A phenylalanine on one of the target's helices lay at the heart of this site, with a glycine and a proline just beyond it and a valine-rich strand alongside. The target was a DUF3764 domain-containing protein, possibly just one domain of it, and the binder was a nanobody.

Target: MAVTFVVNYEVKDFNIWKERFESNSENRDKAGIKATPYREIQDSNKVYVIGQAPSVEILQGMFGNPKFVELMKQAGVISEPNVVLLQNS

Starting nanobody: QVQLVESGGGLVQAGGSLRLSCAASGRTSSILAMGWFRQAPGKERDIVAAINASGDSTYYADSVKGRFTISRDNAKNTVYLQMNSLKPEDTAVYYCNAFAFYTEEGRLYYSWGQGTQVTVSS

Folding the sequences together gives this model.
Amino acid sequence: MAVTFVVNYEVKDFNIWKERFESNSENRDKAGIKATPYREIQDSNKVYVIGQAPSVEILQGMFGNPKFVELMKQAGVISEPNVVLLQNS
Amino acid sequence: QVQLVESGGGLVQAGGSLRLSCAASGRTSSILAMGWFRQAPGKERDIVAAINASGDSTYYADSVKGRFTISRDNAKNTVYLQMNSLKPEDTAVYYCNAFAFYTEEGRLYYSWGQGTQVTVSS
Repeated sequence: MAVTFVVNYEVKDFNIWKERFESNSENRDKAGIKATPYREIQDSNKVYVIGQAPSVEILQGMFGNPKFVELMKQAGVISEPNVVLLQNS
Repeated sequence: QVQLVESGGGLVQAGGSLRLSCAASGRTSSILAMGWFRQAPGKERDIVAAINASGDSTYYADSVKGRFTISRDNAKNTVYLQMNSLKPEDTAVYYCNAFAFYTEEGRLYYSWGQGTQVTVSS
């Protein structure tokens, strides 16, 4: 069942984060995940990613990657991610 | 709502071995992955090793490959780190971590243990 998600966290440097995000686009495409990055109007280092995954299980597989915490650190993420899963009303 | 308790740290001479354990309790069915991180004085907390919930996928930092082994016992909800050929640079506080997804809340959480000291004397 397809799922919409919102992930937000704070980063050290948005430009570094954005390069890492864009460099991972092929992996997202292979998993069927579509994601668009946003930043807060009042704080450019607060990042939101809004996207869709084909299922919760596929999204969980991405988050359950044993290297996930290291990948977030390398992208400059400095807070724990907040993830909200949404469904059509 | 996952609680983690580490054990097995201590003082060991260079070249020696230790086995760390991390017992998970609470909502353990929500765990997607568990791992070990370490923090030396004045340094950031860095990943050492990680294992997914089924145990069939692992990750090791380059500095520990071939020396450390992560494993899990799902019946006991426990993850182990076997540390062999220890070096003084392995001296750190080792933290167990669990990455859990609570589907009814739509939220991801990190859970951390209290840490266990590993000291490798030269």

All structures and outcomes here were computed, and none was measured in an experiment. Numbering runs sequentially along each chain, without an antibody scheme.

At the start, the binder's CDR3 residues F99 and L108 met that phenylalanine, the target's F63. CDR1 lay against the same helix, and CDR2 covered the target's P66. Each design was made from, and compared with, the best so far, called the template.

## Design 1: positions 52 and 99

N to L at position 52, with F to L at position 99, ranked worse. In CDR2, N52 had only grazed the target's G64 and P66, while F99 had rested against its F63 and F68. The variant could not be placed reliably, so the cause stayed unclear.

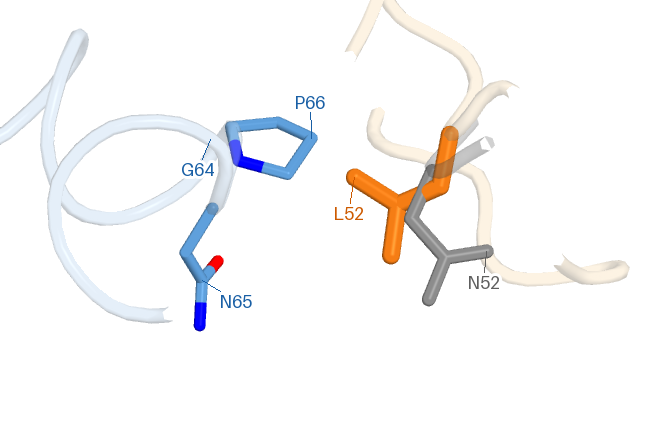
N to L at position 52 near the target's G64, N65 and P66, with the old side chain gray, the new one orange and target residues blue. Throughout, dashed lines are the polar contacts of just the one model drawn; the text goes by what most predictions agree on, which may be fewer bonds.

## Design 2: positions 106 and 108

Two CDR3 replacements, G to R at position 106 and L to W at position 108, were predicted to weaken binding. G106 had skimmed the target's V83 to L85 strand, and L108 had touched its F63 and V83. No dependable pose emerged; the added bulk may have crowded the strand.

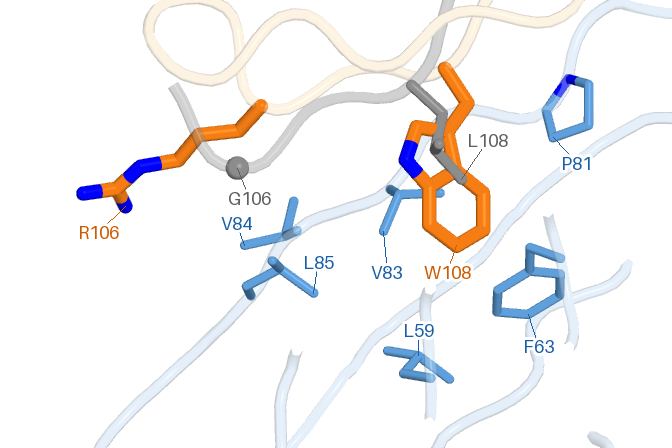
G to R at position 106 and L to W at position 108, with the target's F63, V83, V84 and L85.

## Design 3: positions 108 and 110

With L to Y at position 108 and Y to H at position 110, predicted binding was reduced. L108 had met the target's F63 and V83, and CDR3's Y110 its V69, E80 and P81. Both replacements brought more polarity to largely nonpolar contacts, a possible cause, though the variant's placement was uncertain.

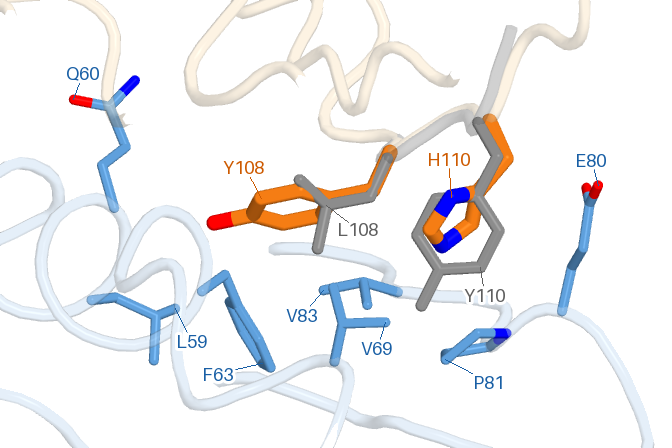
L to Y at position 108 and Y to H at position 110, with the target's F63, V69, P81 and V83.

## Design 4: positions 57 and 107

S to V at position 57 and R to Y at position 107 together scored below the template. S57 in CDR2 had just reached the target's P66, and R107 in CDR3 had brushed its N82 and V83. Those faint contacts did not explain the drop, and the variant had no trustworthy pose.

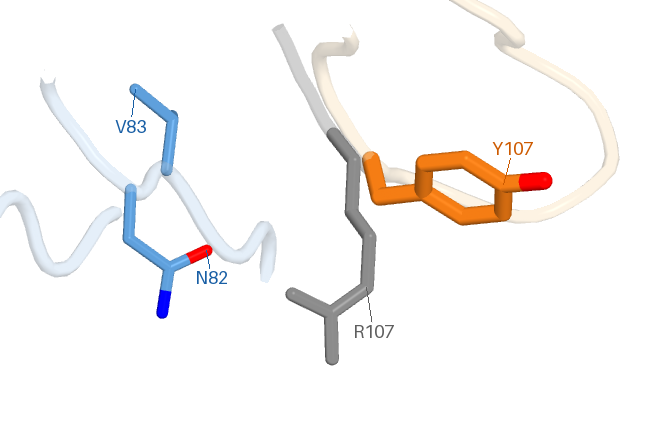
R to Y at position 107, beside the target's N82 and V83.

## Design 5: position 107

R to N at position 107 ranked worse on its own, again without a reliable pose. Despite its light contact with the target's N82 and V83, the arginine evidently mattered, perhaps through its reach or charge.

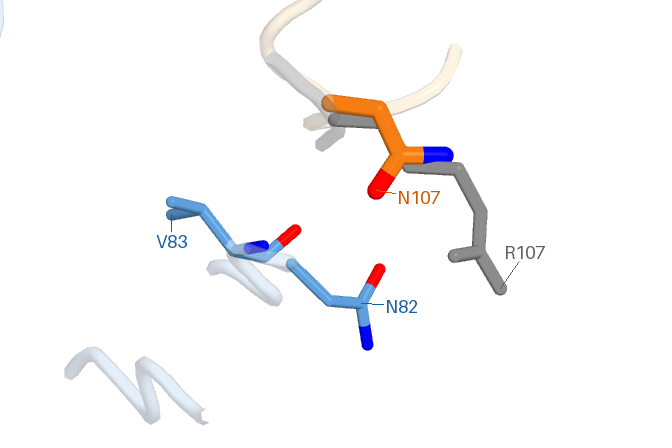
R to N at position 107, beside the target's N82 and V83.

## Design 6: positions 57 and 107

Pairing S to N at position 57 with R to L at position 107 was predicted to weaken binding. The old side chains had sat loosely by the target's P66 and N82, respectively, and the new ones could not be placed. Losing the arginine may have been enough, and the starting nanobody remained the template.

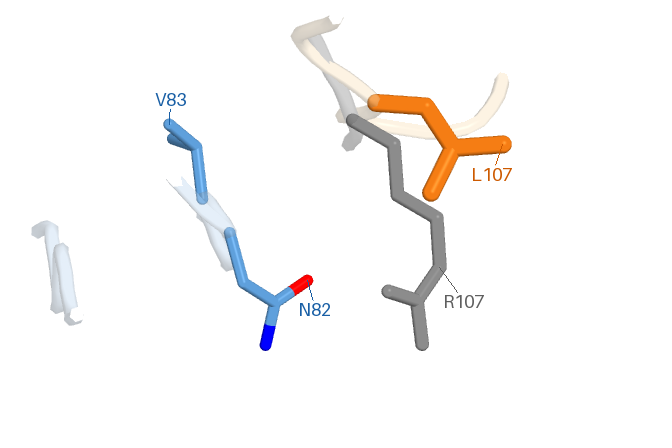
R to L at position 107, beside the target's N82 and V83.

## Design 7: positions 33 and 52

A to M at position 33, with N to D at position 52, improved predicted binding and gave a new template. In CDR1, A33 had reached only the target's G64, whereas the longer, flexible methionine also covered P66 and V69. D52 settled against the target's P66, which N52 had only skirted.

Elsewhere, the binder's I47 gained contact with the target's V69 and its W112 hydrogen-bonded to the target's E80, while F99 left the target's F63. Fuller coverage of the helical surface plausibly helped, but neither replacement was tested alone.

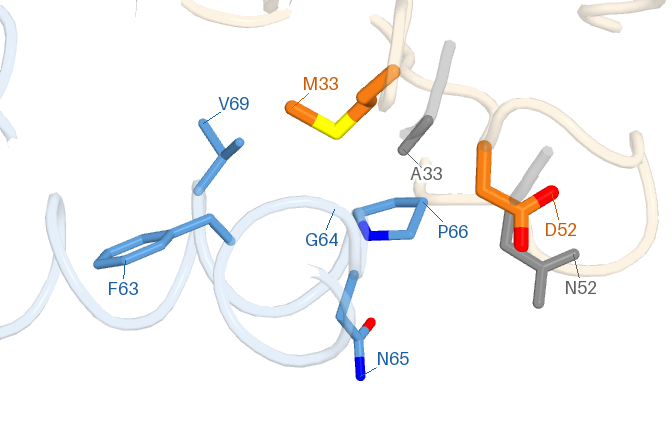
A to M at position 33 and N to D at position 52, with the target's G64, P66 and V69.

## Design 8: positions 59 and 107

Y to F at position 59 plus R to W at position 107 ranked far worse. In this template, CDR2's Y59 lay against the target's P66, K67 and E70 and hydrogen-bonded to E70, while R107 hydrogen-bonded to the target's N82. Phenylalanine lacks the hydroxyl and tryptophan lacks arginine's flexible polar tip, so both bonds were probably at risk. No credible pose was available to check.

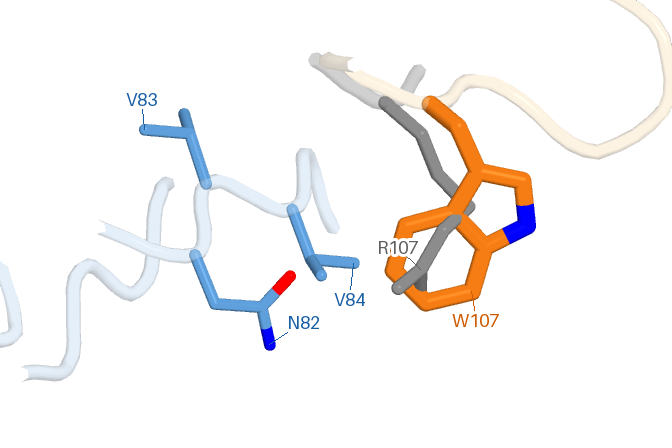
R to W at position 107, laid onto the earlier design's pose, with the target's N82, V83 and V84.

## Design 9: positions 32 and 103

L to M at position 32 and T to R at position 103 scored above the template and replaced it. CDR1's L32 had touched the target's Q60 and G64, but M32 kept only Q60. CDR3's T103 had grazed the target's V56 and Q60, and R103 found no lasting partner.

The pose shifted, moving the binder's I47 from the target's V69 to P66 and E70. The binder's D46 lost its salt bridge to the target's K73 and approached the like-charged E70, and D52 left the target's P66. These contacts did not explain the gain.

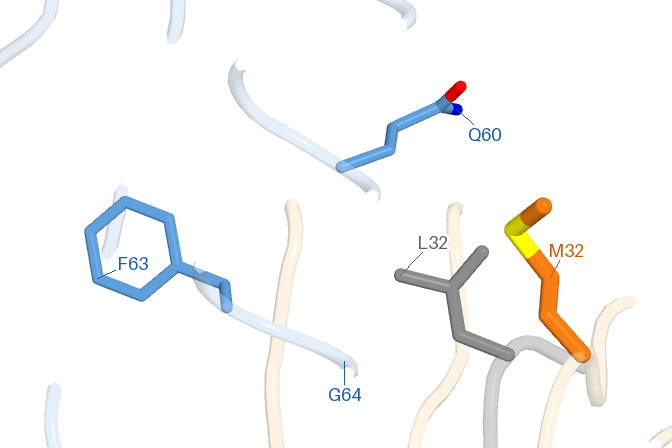
L to M at position 32, with the target's Q60, F63 and G64.

## Design 10: positions 99 and 107

Predicted binding fell sharply with F to I at position 99 and R to P at position 107, and the complex could not be modelled with confidence. F99 had covered the target's Q60, F63 and G64, and R107 had hydrogen-bonded to its N82. Proline cannot donate that bond and may have distorted CDR3, though isoleucine could also have contributed.

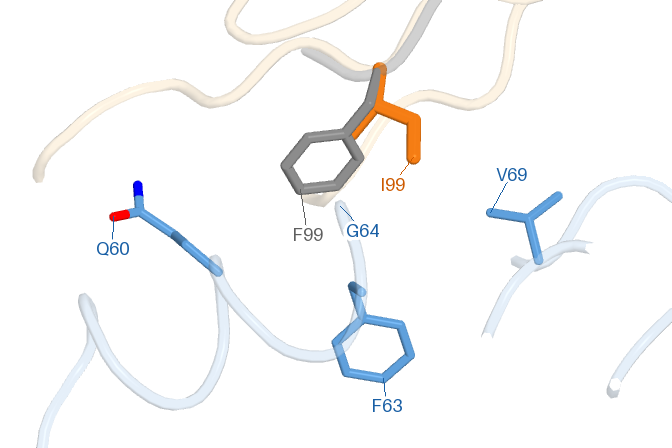
F to I at position 99, laid onto the earlier design's pose, with the target's Q60, F63 and G64.

## Design 11: position 59

Y to W at position 59 scored far below the template. Tyrosine had touched the target's P66 and K67, while tryptophan retained only K67. Aromatic rings often sit well against proline, but this larger ring apparently did not fit there.

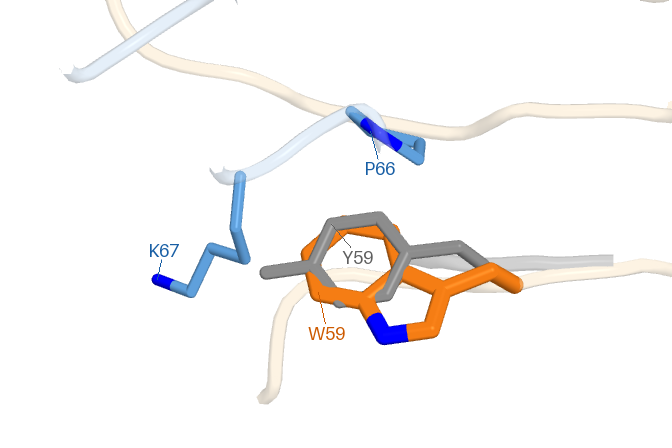
Y to W at position 59, with the target's P66 and K67.

## Design 12: position 32

Reverting M to L at position 32 ranked worse. Leucine regained the target's G64 alongside Q60, and a shift in pose restored the salt bridge between the binder's D46 and the target's K73. The contacts looked favorable and left the drop unexplained, but this isolated replacement supported methionine in this template.

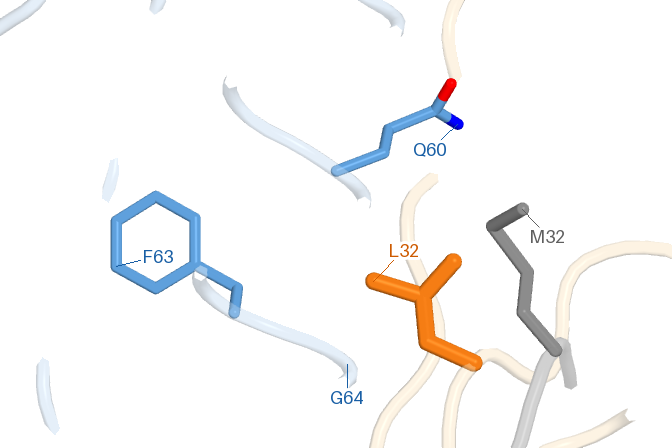
M to L at position 32, with the target's Q60, F63 and G64.

## Design 13: positions 99 and 110

F to Y at position 99, combined with Y to N at position 110, was predicted to weaken binding greatly. As the pose moved, residue 99 traded the target's Q60, F63 and G64 for F68. Y110 had hydrogen-bonded to the target's F63 backbone and lain against F63, V69, M72 and P81, whereas N110 reached only the target's E80, with a hydrogen bond. Losing that broad ring contact was a likely contributor.

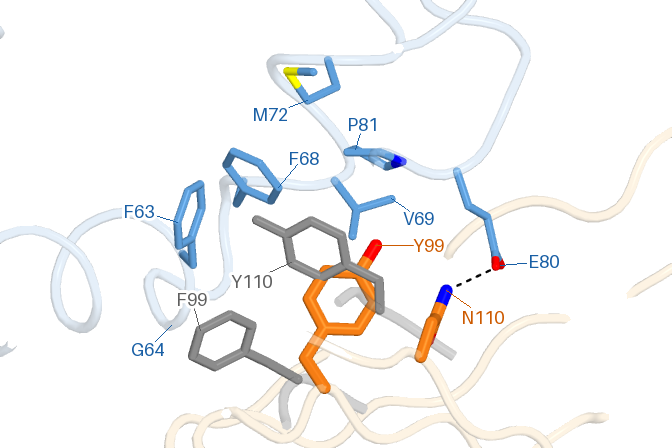
F to Y at position 99 and Y to N at position 110, with the target's F63, F68, V69, M72 and E80.

## Design 14: positions 104 and 110

With E to R at position 104 and Y to I at position 110, the design ranked worse. Neither side chain at CDR3 position 104 engaged the target consistently. In a shifted pose, I110 touched the target's E80 and P81 but lacked tyrosine's contacts with F63, V69 and M72 and its hydrogen bond. Hydrophobicity alone seemed insufficient, though the charge reversal could also have mattered.

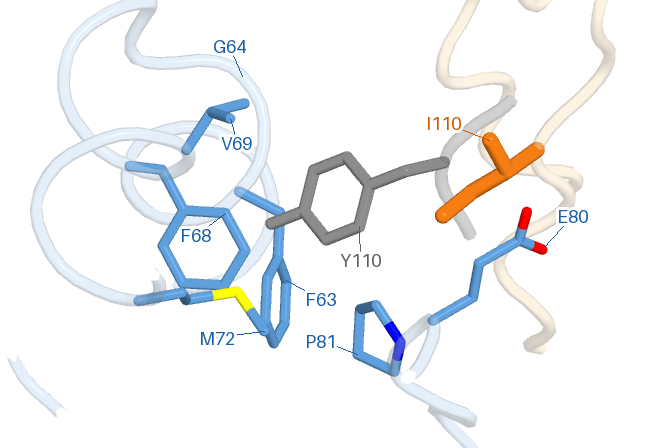
Y to I at position 110, with the target's F63, V69, M72, E80 and P81.

## Design 15: positions 32 and 99

M to L at position 32, with F to L at position 99, left predicted binding about unchanged, and the template was kept. The pose shifted, L32 added the target's G64 to Q60, and L99 kept only the target's F63. Since L32 alone had ranked worse, L99 apparently compensated, suggesting that position 99 did not need a ring.

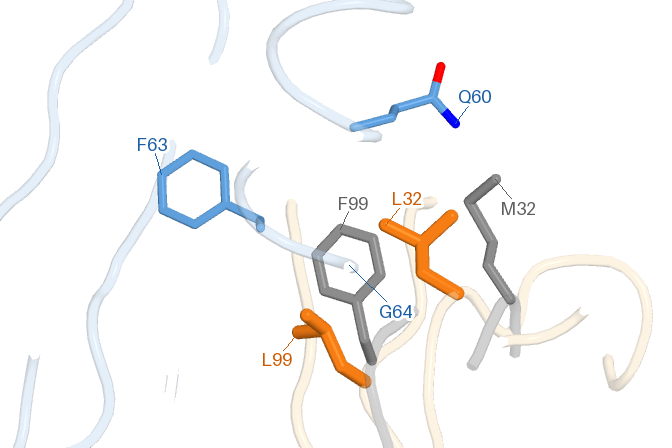
M to L at position 32 and F to L at position 99, with the target's Q60, F63 and G64.

## Design 16: positions 50 and 108

A to V at position 50 and L to E at position 108 ranked far worse, with no convincing pose. CDR2's A50 had sat against the target's P66. L108 had touched the target's F63 and V83, with a backbone-to-backbone hydrogen bond to V83. A charge in that greasy spot was probably costly, and valine may have crowded the proline.

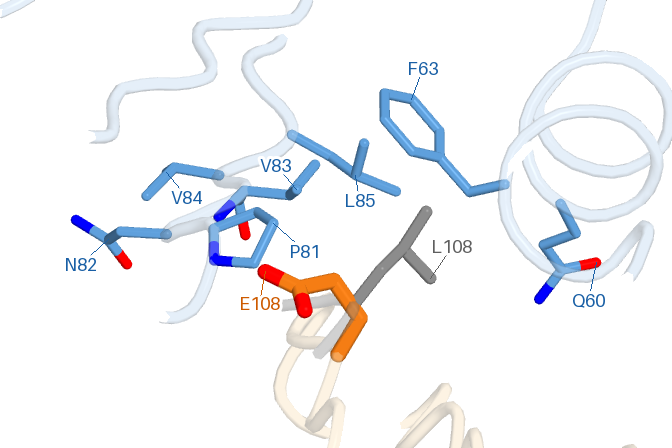
L to E at position 108, laid onto the earlier design's pose, with the target's F63 and V83.

## Design 17: positions 59 and 108

Y to E at position 59 plus L to V at position 108 reduced predicted binding. E59 kept tyrosine's contacts with the target's P66 and K67 and added a salt bridge to K67. The shorter V108 still touched the target's V83 in a shifted pose, but lost F63 and the backbone hydrogen bond. Those losses may have outweighed the new charge pair.

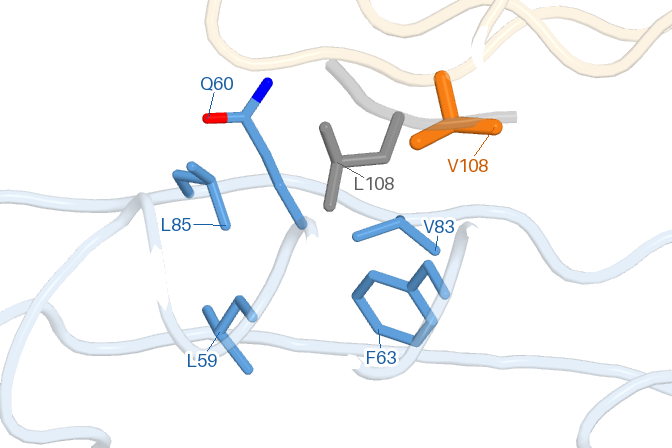
L to V at position 108, with the target's F63 and V83.

## Design 18: positions 101 and 108

F to Y at position 101, with L to I at position 108, scored far below the template. CDR3's F101 had nestled against the target's V56, Q60 and L85, and L108 against its F63 and V83. An added hydroxyl or a branch nearer the backbone may have spoiled a close fit, but without a reliable pose neither could be singled out.

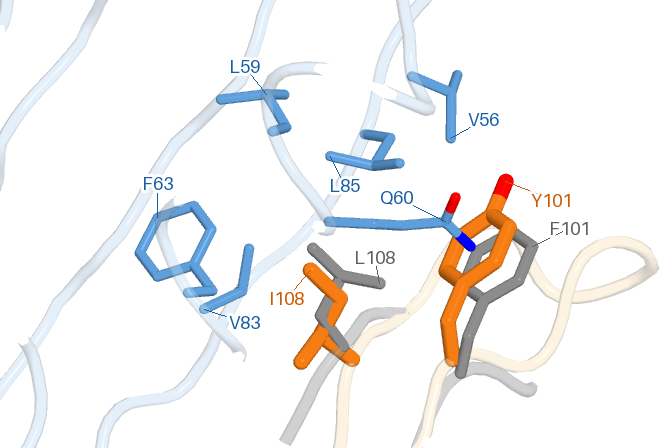
F to Y at position 101 and L to I at position 108, with the target's V56, F63, V83 and L85.

## Design 19: position 99

F to R at position 99 was predicted to strengthen binding greatly, and this design became the template. Phenylalanine had lain against the target's Q60, F63 and G64. Arginine instead hydrogen-bonded to the F63 backbone and formed a salt bridge with the target's E80. Its long, charged side chain linked the helix to a loop, which probably explained the gain.

The pose shifted too. The binder's M32 gained the target's F63 and G64, M33 gained the target's V69, and D46 moved away from the target's like-charged E70. The binder's F37 and I47 gave up the target's V69 and P66, respectively.

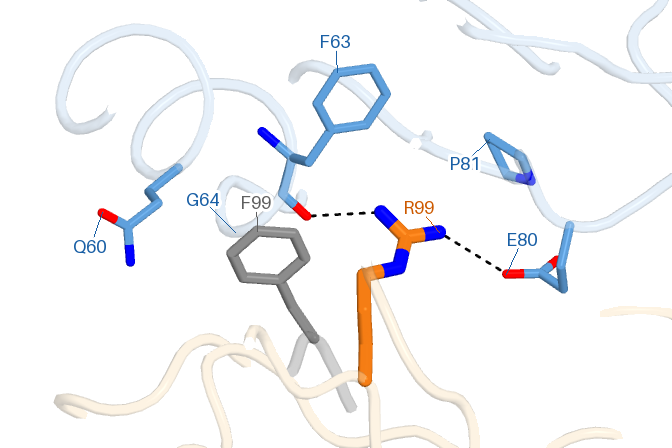
F to R at position 99, with the target's F63, G64 and E80.

## What this target wanted

Design 19 was the best overall and ranked far better than the start, with a confidently modelled interface. It carried M32, M33, D52, R99 and R103.

Final nanobody: QVQLVESGGGLVQAGGSLRLSCAASGRTSSIMMMGWFRQAPGKERDIVAAIDASGDSTYYADSVKGRFTISRDNAKNTVYLQMNSLKPEDTAVYYCNARAFYREEGRLYYSWGQGTQVTVSS

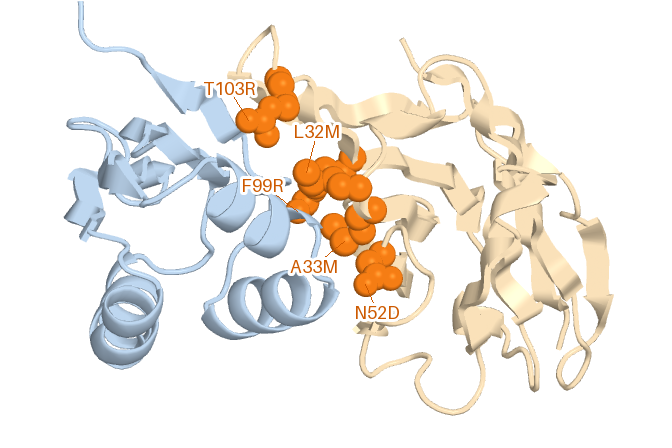
The whole final complex, with the target pale blue, the binder pale orange and the side chains that differ from the start as orange spheres.

Most clearly, the predictions favored arginine at binder position 99, reaching both the target's F63 backbone and E80. Around it they favored nonpolar coverage: methionines at 32 and 33 over the target's Q60 to V69 stretch, F101 against its V56 and L85, and L108 against its F63 and V83. Tyrosines suited position 59, over the target's P66, and position 110, which ended up by its E80 and P81.

Polar contacts completed the modelled interface. The backbone of the binder's G106 and L108 hydrogen-bonded to the target's L85 and V83, R107 lay against the target's V84, and framework D46 paired with the target's K73. The binder's R103 ended in a salt bridge with the target's E57, though its own contribution, like those of M33 and D52, was never isolated.

The predictions argued against tryptophan at 59 and, in the template tested, leucine at 32. Every design that replaced R107, L108 or Y110 also ranked worse. Most of those carried a second replacement, so the predictions favored keeping all three, with the most direct evidence for R107.